A binder for this site must solve several chemical problems at once. The surface combines a β-strand whose backbone can accept a partner, a glycine-rich stretch with few side chains to grip, hydrophobic patches and scattered charges. The target is an endonuclease/exonuclease/phosphatase domain-containing protein from the Pooideae grasses, possibly just one domain of it.

Target sequence: GTKTISYGCVGGDFNEVLHAWEKEGGVPRSQRCLDNFKEAFEYCELGDLGFAGDAFMWRNNSHTAEKYIKERLDHVVATQGWCARFPAYRVVNGDPRHSDHRPIIIDTAGAAAVRRN

The starting design is a 73-residue minibinder: PPPKIRERTVDGETLTGTLSEDELRRAAEDGNAEMSLKMGNMTITQILRNVSKEELLEMFDAGIDFYRKIMNQ

Here is the predicted structure of the unmutated complex.
């Protein structure tokens, strides 16, 4: 049998978005780009764990509406085995306005799981 | 010299992760740990709670491997 279901969780800046609404401003991602990113996670058997807090962990500093951009570039993904072991997981996005690199808090005994639909 | 328990590098300087004795000790003692990955000039930090030492080691290795797999798509 396959012993490749591991307890894996990875978070960070993947510089891509999963859905069109995760980028506001600038040039929209093509549907092909969105699908490729989603399929990469699916191929690796990783699921997006969602988040609590501000979705847009990156913003430019433009004062012009046509140049203002914000994106959800930071994601936390995990294997099904990880989720089964930590069913009360909670992912919290830090406030991006304080630094270039805000931590992502992954609480394996959080009060409630992040809702995913 | 700073003690390092585990260090991995992918594609030279593209992805580097480290895990120290202090982080393993904190996980063993109070379940709190911090893992850092470096991608180019960025450092990405994960703060983990309620993890064991063994789980921290598994997550460190798995995270590097999954990140490599994702980037090779």
């Amino acid at each position: 049998g396959t012993k490749t279901i591991s307890y894996g969780c990875v978070g960070g800046d993947f510089n891509e978005v999963l859905h069109a609404w995760e980028k506001e401003g600038g040039v929209p991602r093509s549907q092909r780009c969105l699908d490729n990113f989603k399929e990469a996670f699916e191929y690796c058997e990783l699921g997006d764990l969602g988040f609590a807090g501000d979705a847009f962990m990156w913003r430019n500093n433009s004062h012009t509406a046509e140049k203002y951009i914000k994106e959800r570039l930071d994601h936390v993904v995990a294997t099904q085995g990880w989720c089964a072991r930590f069913p009360a997981y909670r992912v919290v996005n830090g406030d991006p306005r304080h630094s270039d690199h805000r931590p992502i808090i992954i609480d394996t005994a959080g009060a409630a799981a992040v809702r995913r639909n | 010299p700073p003690p390092k328990i585990r260090e991995r590098t992918v594609d030279g300087e593209t992805l580097t992760g480290t895990l120290s004795e202090d982080e393993l000790r904190r996980a063993a003692e109070d379940g709190n740990a911090e893992m850092s990955l470096k991608m180019g000039n960025m450092t990405i930090t994960q703060i983990l709670r309620n993890v064991s030492k063994e789980e921290l080691l598994e997550m460190f290795d798995a995270g590097i491997d999954f990140y490599r797999k994702i980037m090779n798509q």

All structures and changes in binding described here come from computation, not measurement. In the starting model, the binder's fourth strand pairs with the target's strand at I104 and I106, while its second helix covers target residues including F14, F41, L46 and W82. Each variant is compared with the parent, the best design up to that point. Replacements always refer to the binder.

## Variant 1: I44M

I44, on the fourth strand, packs against the target's G12 and D13. I44M is predicted to weaken binding, and the parent stays. The variant has no reliable docked structure, so its contacts are unknown. Methionine is longer than isoleucine and lacks the β-branch that favors strands, which may make it a poor fit here.

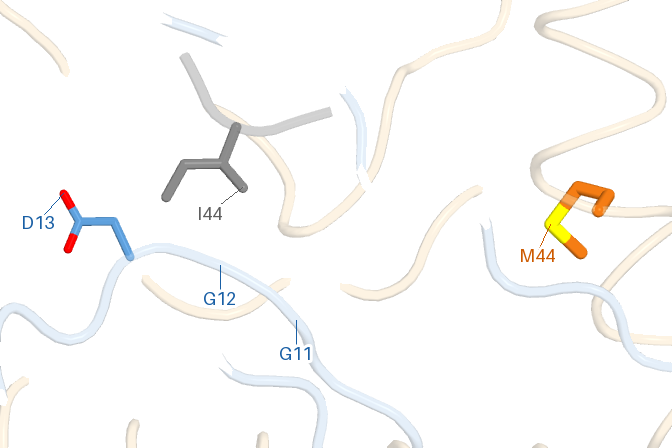
I44M laid onto the parent's pose near target G11, G12 and D13, with the old side chain gray, the new one orange and target residues blue. These views use one predicted model apiece and draw its polar contacts as dashes; some don't hold up in repeat predictions, and the text doesn't count them.

## Variant 2: A62I

A62, on the second helix, just grazes the target's S6, Y7 and G8. In the model, A62I makes the binder less sticky toward the target, so it is dropped. No dependable pose emerges. The gap may be too narrow for isoleucine, whose branched side chain also suits a helix less well than alanine does.

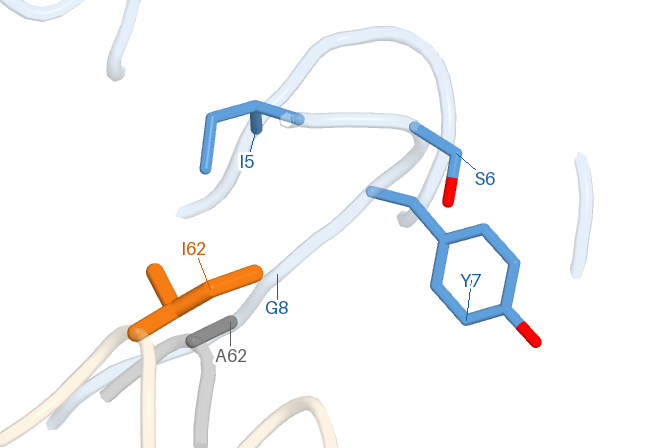
A62I beside target I5, S6, Y7 and G8.

## Variant 3: N50L/E58D/A62G/Y67D

The loop residue N50 rests on the target's A109. On the second helix, E58 brushes target Y7, A62 brushes S6 through G8, and Y67 packs on V10 and F14. Predicted binding with N50L/E58D/A62G/Y67D worsens sharply, and the parent is kept. The variant cannot be placed with confidence. Aspartate at 67 would bring charge to a hydrophobic patch, and glycine could loosen the helix, but the effects cannot be separated.

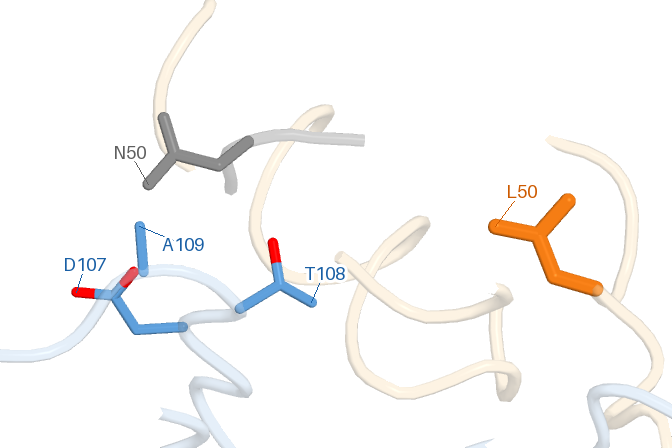
N50L laid onto the parent's pose near target D107, T108 and A109.

## Variant 4: M42N/T43N/R49D/I70M

On the fourth strand, M42 packs on target D13 and H101, T43 skims H101, and R49 forms a salt bridge with D107 and a backbone hydrogen bond to T108. The helix residue I70 packs on target F14, F41 and L46. M42N/T43N/R49D/I70M probably impairs binding severely and is discarded. Its docking is uncertain. One plausible cause among several is that aspartate at 49 would repel D107.

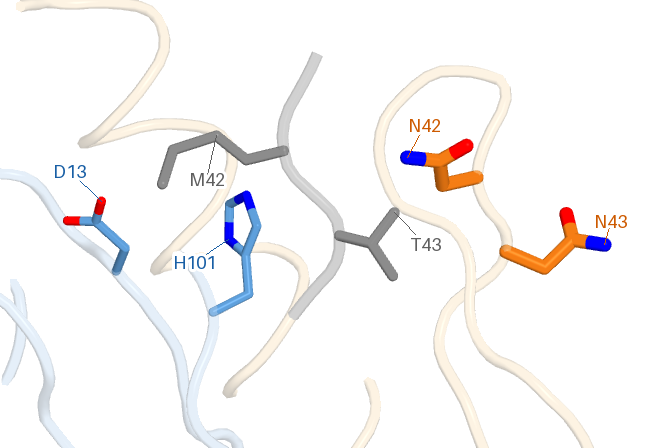
M42N and T43N laid onto the parent's pose near target D13 and H101.

## Variant 5: I47V/A62I

I47, on the fourth strand, pairs its backbone with target I104 and I106 and packs on I105, while A62 lies lightly against S6 through G8. The computed verdict on I47V/A62I is reduced binding, so the parent stands. No trustworthy pose is available. Since A62I alone is also unfavorable, this says little about valine at 47, except that it does not rescue the design.

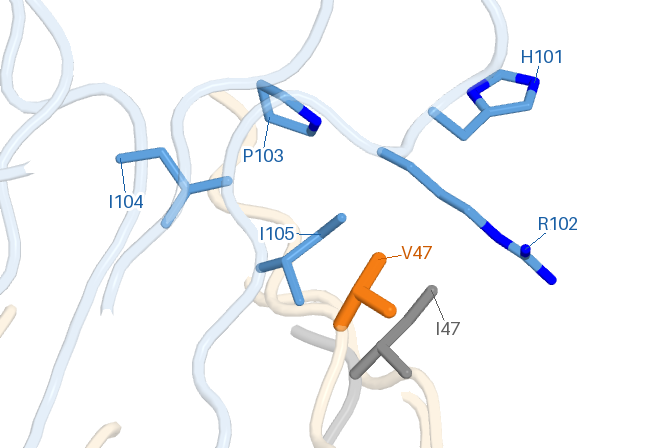
I47V beside target H101 through I105.

## Variant 6: M39A

M39, on the third strand, makes only glancing contact with the target's D13. M39A seems not to matter for predicted binding and is not carried forward. Alanine has no lasting target contact, the pose shifts, and binder E58 gains a salt bridge with target R85. The methionine may contribute little in this parent, or the new bridge may offset its loss.

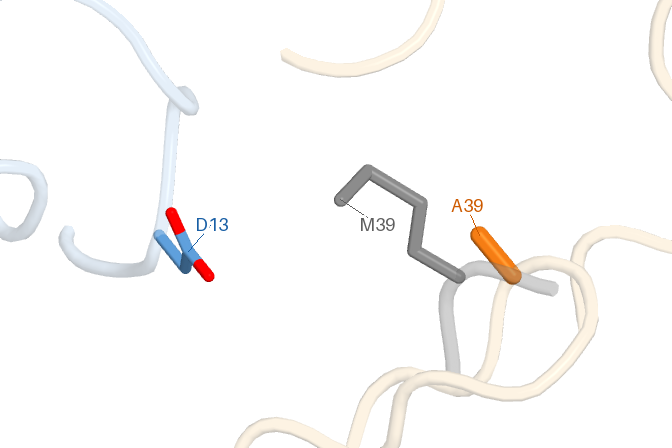
M39A beside target D13.

## Variant 7: T43I/E55M/E58M/A62L

T43 is barely in reach of target H101. On the second helix, E55 forms a salt bridge with target R85, while E58 grazes Y7 and A62 grazes S6 through G8. T43I/E55M/E58M/A62L is predicted to weaken binding greatly and is set aside. There is no reliable pose to inspect. Methionine cannot keep the bridge to R85, and leucine may crowd position 62, but neither is tested alone.

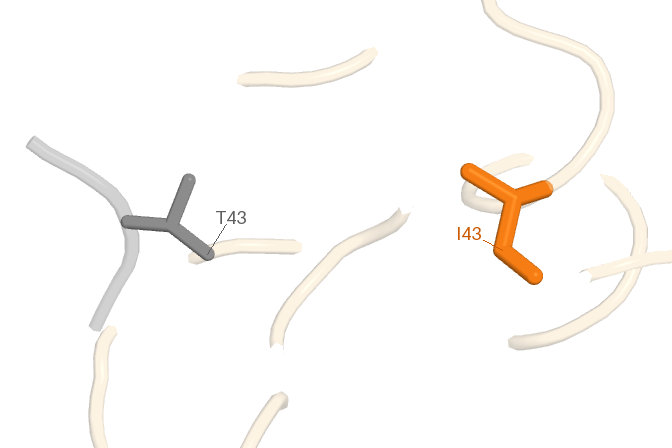
T43I laid onto the parent's pose, with no target residue close enough to draw.

## Variant 8: M42N/R49E

M42 lies against target D13 and H101, and R49 pairs its charge with D107 and its backbone with T108. M42N/R49E renders the modelled binder far less sticky, and the parent remains. The complex is too uncertain to show contacts. As in variant 4, an acid at 49 accompanies the loss of a hydrophobic side chain at 42, so either or both could be responsible.

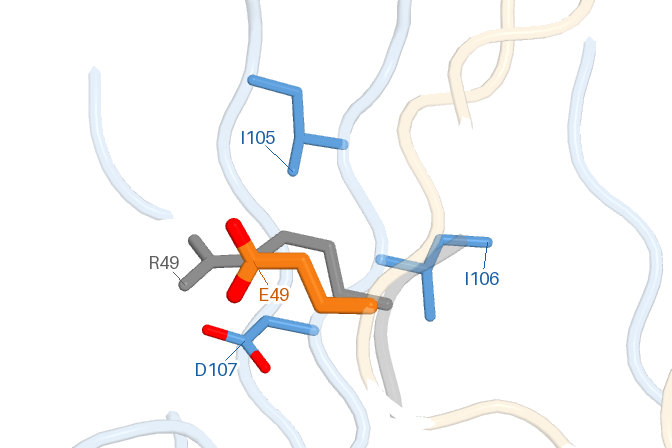
R49E laid onto the parent's pose near target I105, I106 and D107.

## Variant 9: T45I

T45, midway along the fourth strand, hydrogen-bonds backbone to backbone with the target's I104. Predicted binding with T45I improves, and this variant becomes the parent. I45 packs on target P103 and pairs its backbone with both I104 and I106. Binder M42 leaves D13 and picks up P103 and I104, and binder I44 also reaches I104. Isoleucine keeps threonine's β-branch while adding hydrophobic surface, which probably helps seat the strand.

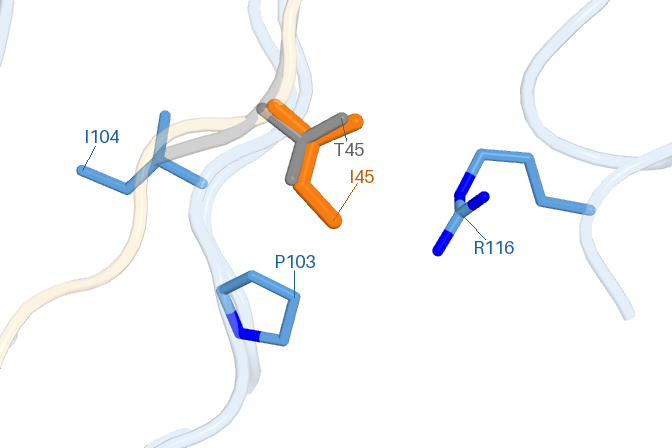
T45I near target P103, I104 and R116, with the old binder laid onto the new pose.

## Variant 10: I44T

In the new parent, I44 packs on target G11, G12, I104 and I106. I44T is a probable improvement in binding and is carried forward. T44 keeps G11 and I104, and binder Q46 now packs on target C9. Taken with I44M, tested in an earlier parent, this suggests that a compact, β-branched side chain fits best against the glycines, perhaps letting the strand settle closer.

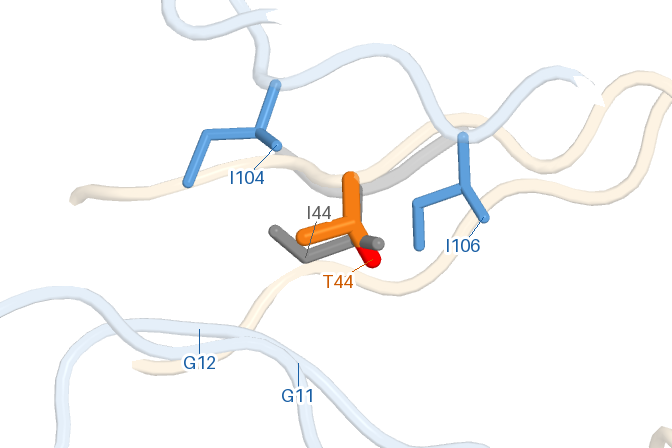
I44T among target G11, G12, I104 and I106.

## Variant 11: M59Q/Y67M

Both positions are on the second helix. M59 now packs on target Y7 and F86, while Y67 only brushes V10 and F14. The computed verdict on M59Q/Y67M is improved binding, making it the next parent. Q59 still packs on Y7 and adds a hydrogen bond to its backbone, and M67 packs on V10 and F14. The amide offers a polar partner, and flexible methionine may fit the patch better than a rigid ring, though neither can take sole credit.

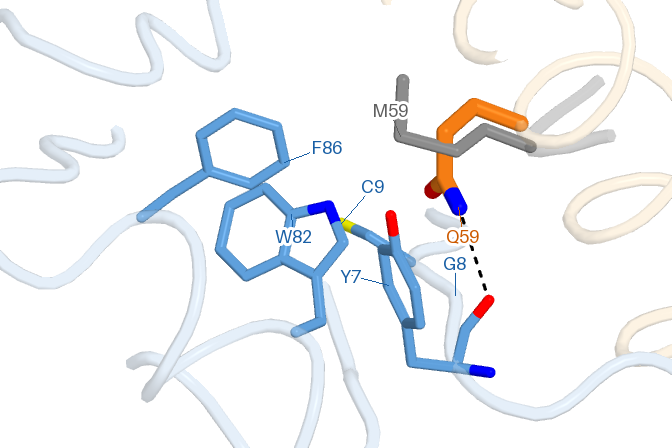
M59Q near target Y7, G8, C9, W82 and F86.

## Variant 12: K69R

K69, late in the second helix, packs on the target's C44. K69R appears to make no difference to predicted binding, so the parent is unchanged. Arginine touches C44 only lightly, while binder M42 gains packing on target P103. Both side chains are long and positive, which may explain the tolerance.

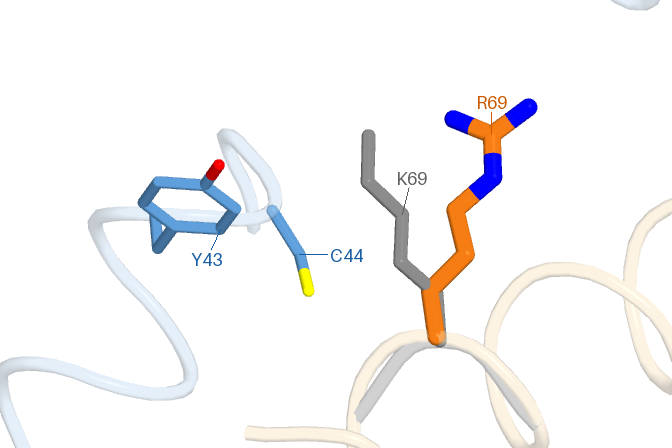
K69R beside target Y43 and C44.

## Variant 13: L56A

L56, on the second helix, has no persistent contact with the target. L56A is predicted to weaken binding and is dropped. Alanine makes no contact either, but the interface rearranges. Binder M39 loses target G12 and D13, and binder L37 reaches V10. Binder T44 trades packing on G11 for a hydrogen bond to its backbone and packing on I106. Leucine may support the binder's own core and so position these strands.

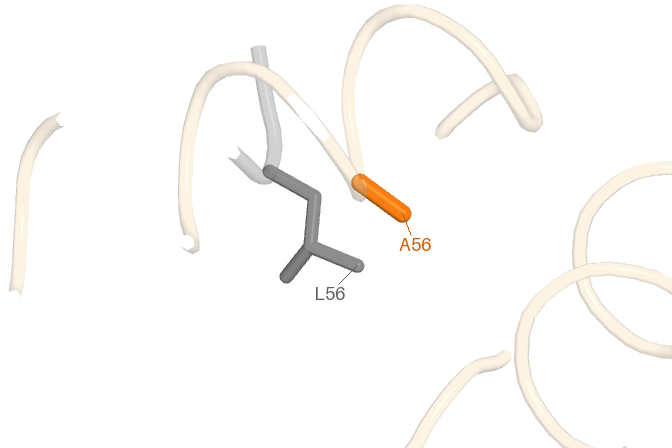
L56A, with no target residue close enough to draw.

## Variant 14: E13Q

The binder's E13, on the second strand, makes no steady contact with the target. E13Q leaves the modelled binder no more or less sticky, and it is not adopted. Glutamine is equally unengaged, so the charge here probably matters little.

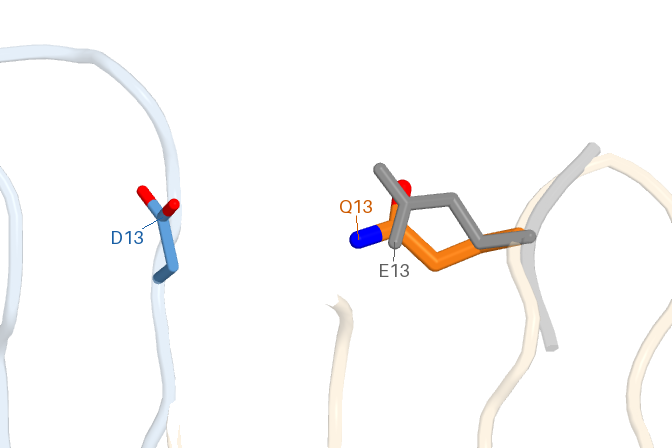
Binder replacement E13Q near the target's D13.

## Variant 15: E23S/E54K/R68E/K69R

E23, on the first helix, and E54 and R68, on the second, have no lasting target contacts, while K69 packs on target C44. Predicted binding with E23S/E54K/R68E/K69R improves, and all of these replacements enter the parent. R69 grazes C44, and the others remain out of contact, so the contacts do not explain the gain. K69R alone is neutral, which points to the other replacements or to their combination.

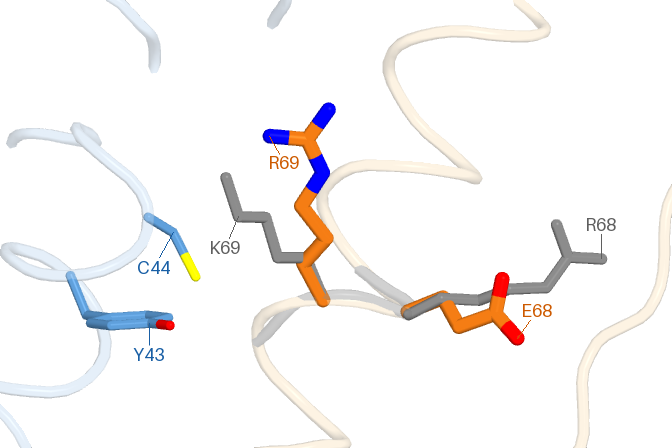
K69R and R68E near target Y43 and C44.

## Variant 16: R49L

R49 forms its salt bridge with target D107, bonds through its backbone to T108 and packs on A109. R49L probably impairs binding severely and is rejected. Leucine packs on target I105 and D107 and makes backbone bonds with I106 and T108, but the salt bridge is gone. Binder M39 also loses target F14, and binder M42 loses D74 and I104. This single replacement suggests that arginine anchors the strand, consistent with the results for variants carrying R49D and R49E.

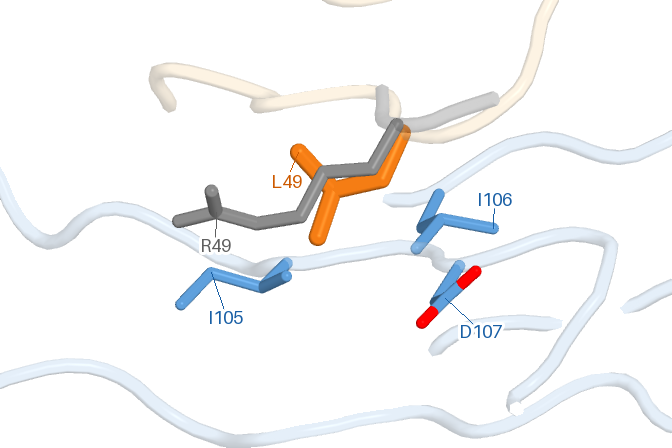
R49L near target I105, I106 and D107, with the old binder laid onto the new pose.

## The final design

The best design overall is variant 15, which carries E23S/I44T/T45I/E54K/M59Q/Y67M/R68E/K69R. It is predicted to bind far better than the starting design, and its interface is modelled with confidence.

Final sequence: PPPKIRERTVDGETLTGTLSEDSLRRAAEDGNAEMSLKMGNMTTIQILRNVSKKELLEQFDAGIDFMERIMNQ

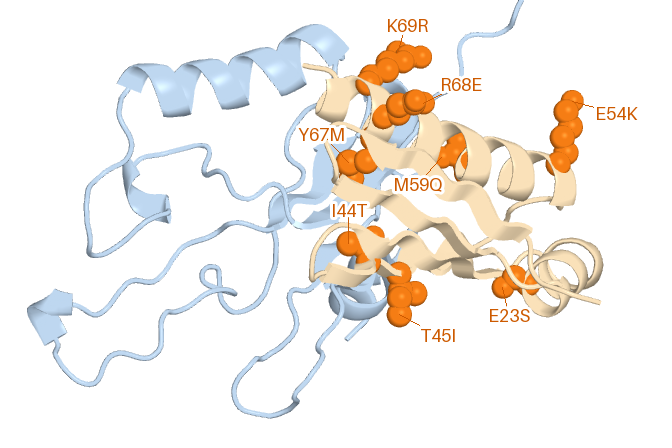
The whole final complex, with the target pale blue, the binder pale orange and side chains that differ from the start as orange spheres.

The predictions favor a binder strand that pairs backbones with target I104, I106 and T108 through positions 43, 45 and 47. Along it, they favor compact threonine at 44 by target G11, hydrophobic isoleucine at 45 against P103 and I105, and arginine at 49 opposite D107. Binder M42 adds packing on target G12, D13, D74, P103 and I104.

On the helix, the favored design uses hydrophobic F66, M67 and I70 to cover target V10, F14, F41 and L46. Its E55 pairs with target R85, and Q59 hydrogen-bonds to the backbone of Y7, although none of these helix positions is tested alone.

The predictions argue against giving up arginine at 49, placing methionine at 44, enlarging A62, or trimming L56 even though it does not touch the target. Combinations that put asparagine at 42, aspartate at 67 or methionine at 55 also fare poorly, with less certainty about the cause.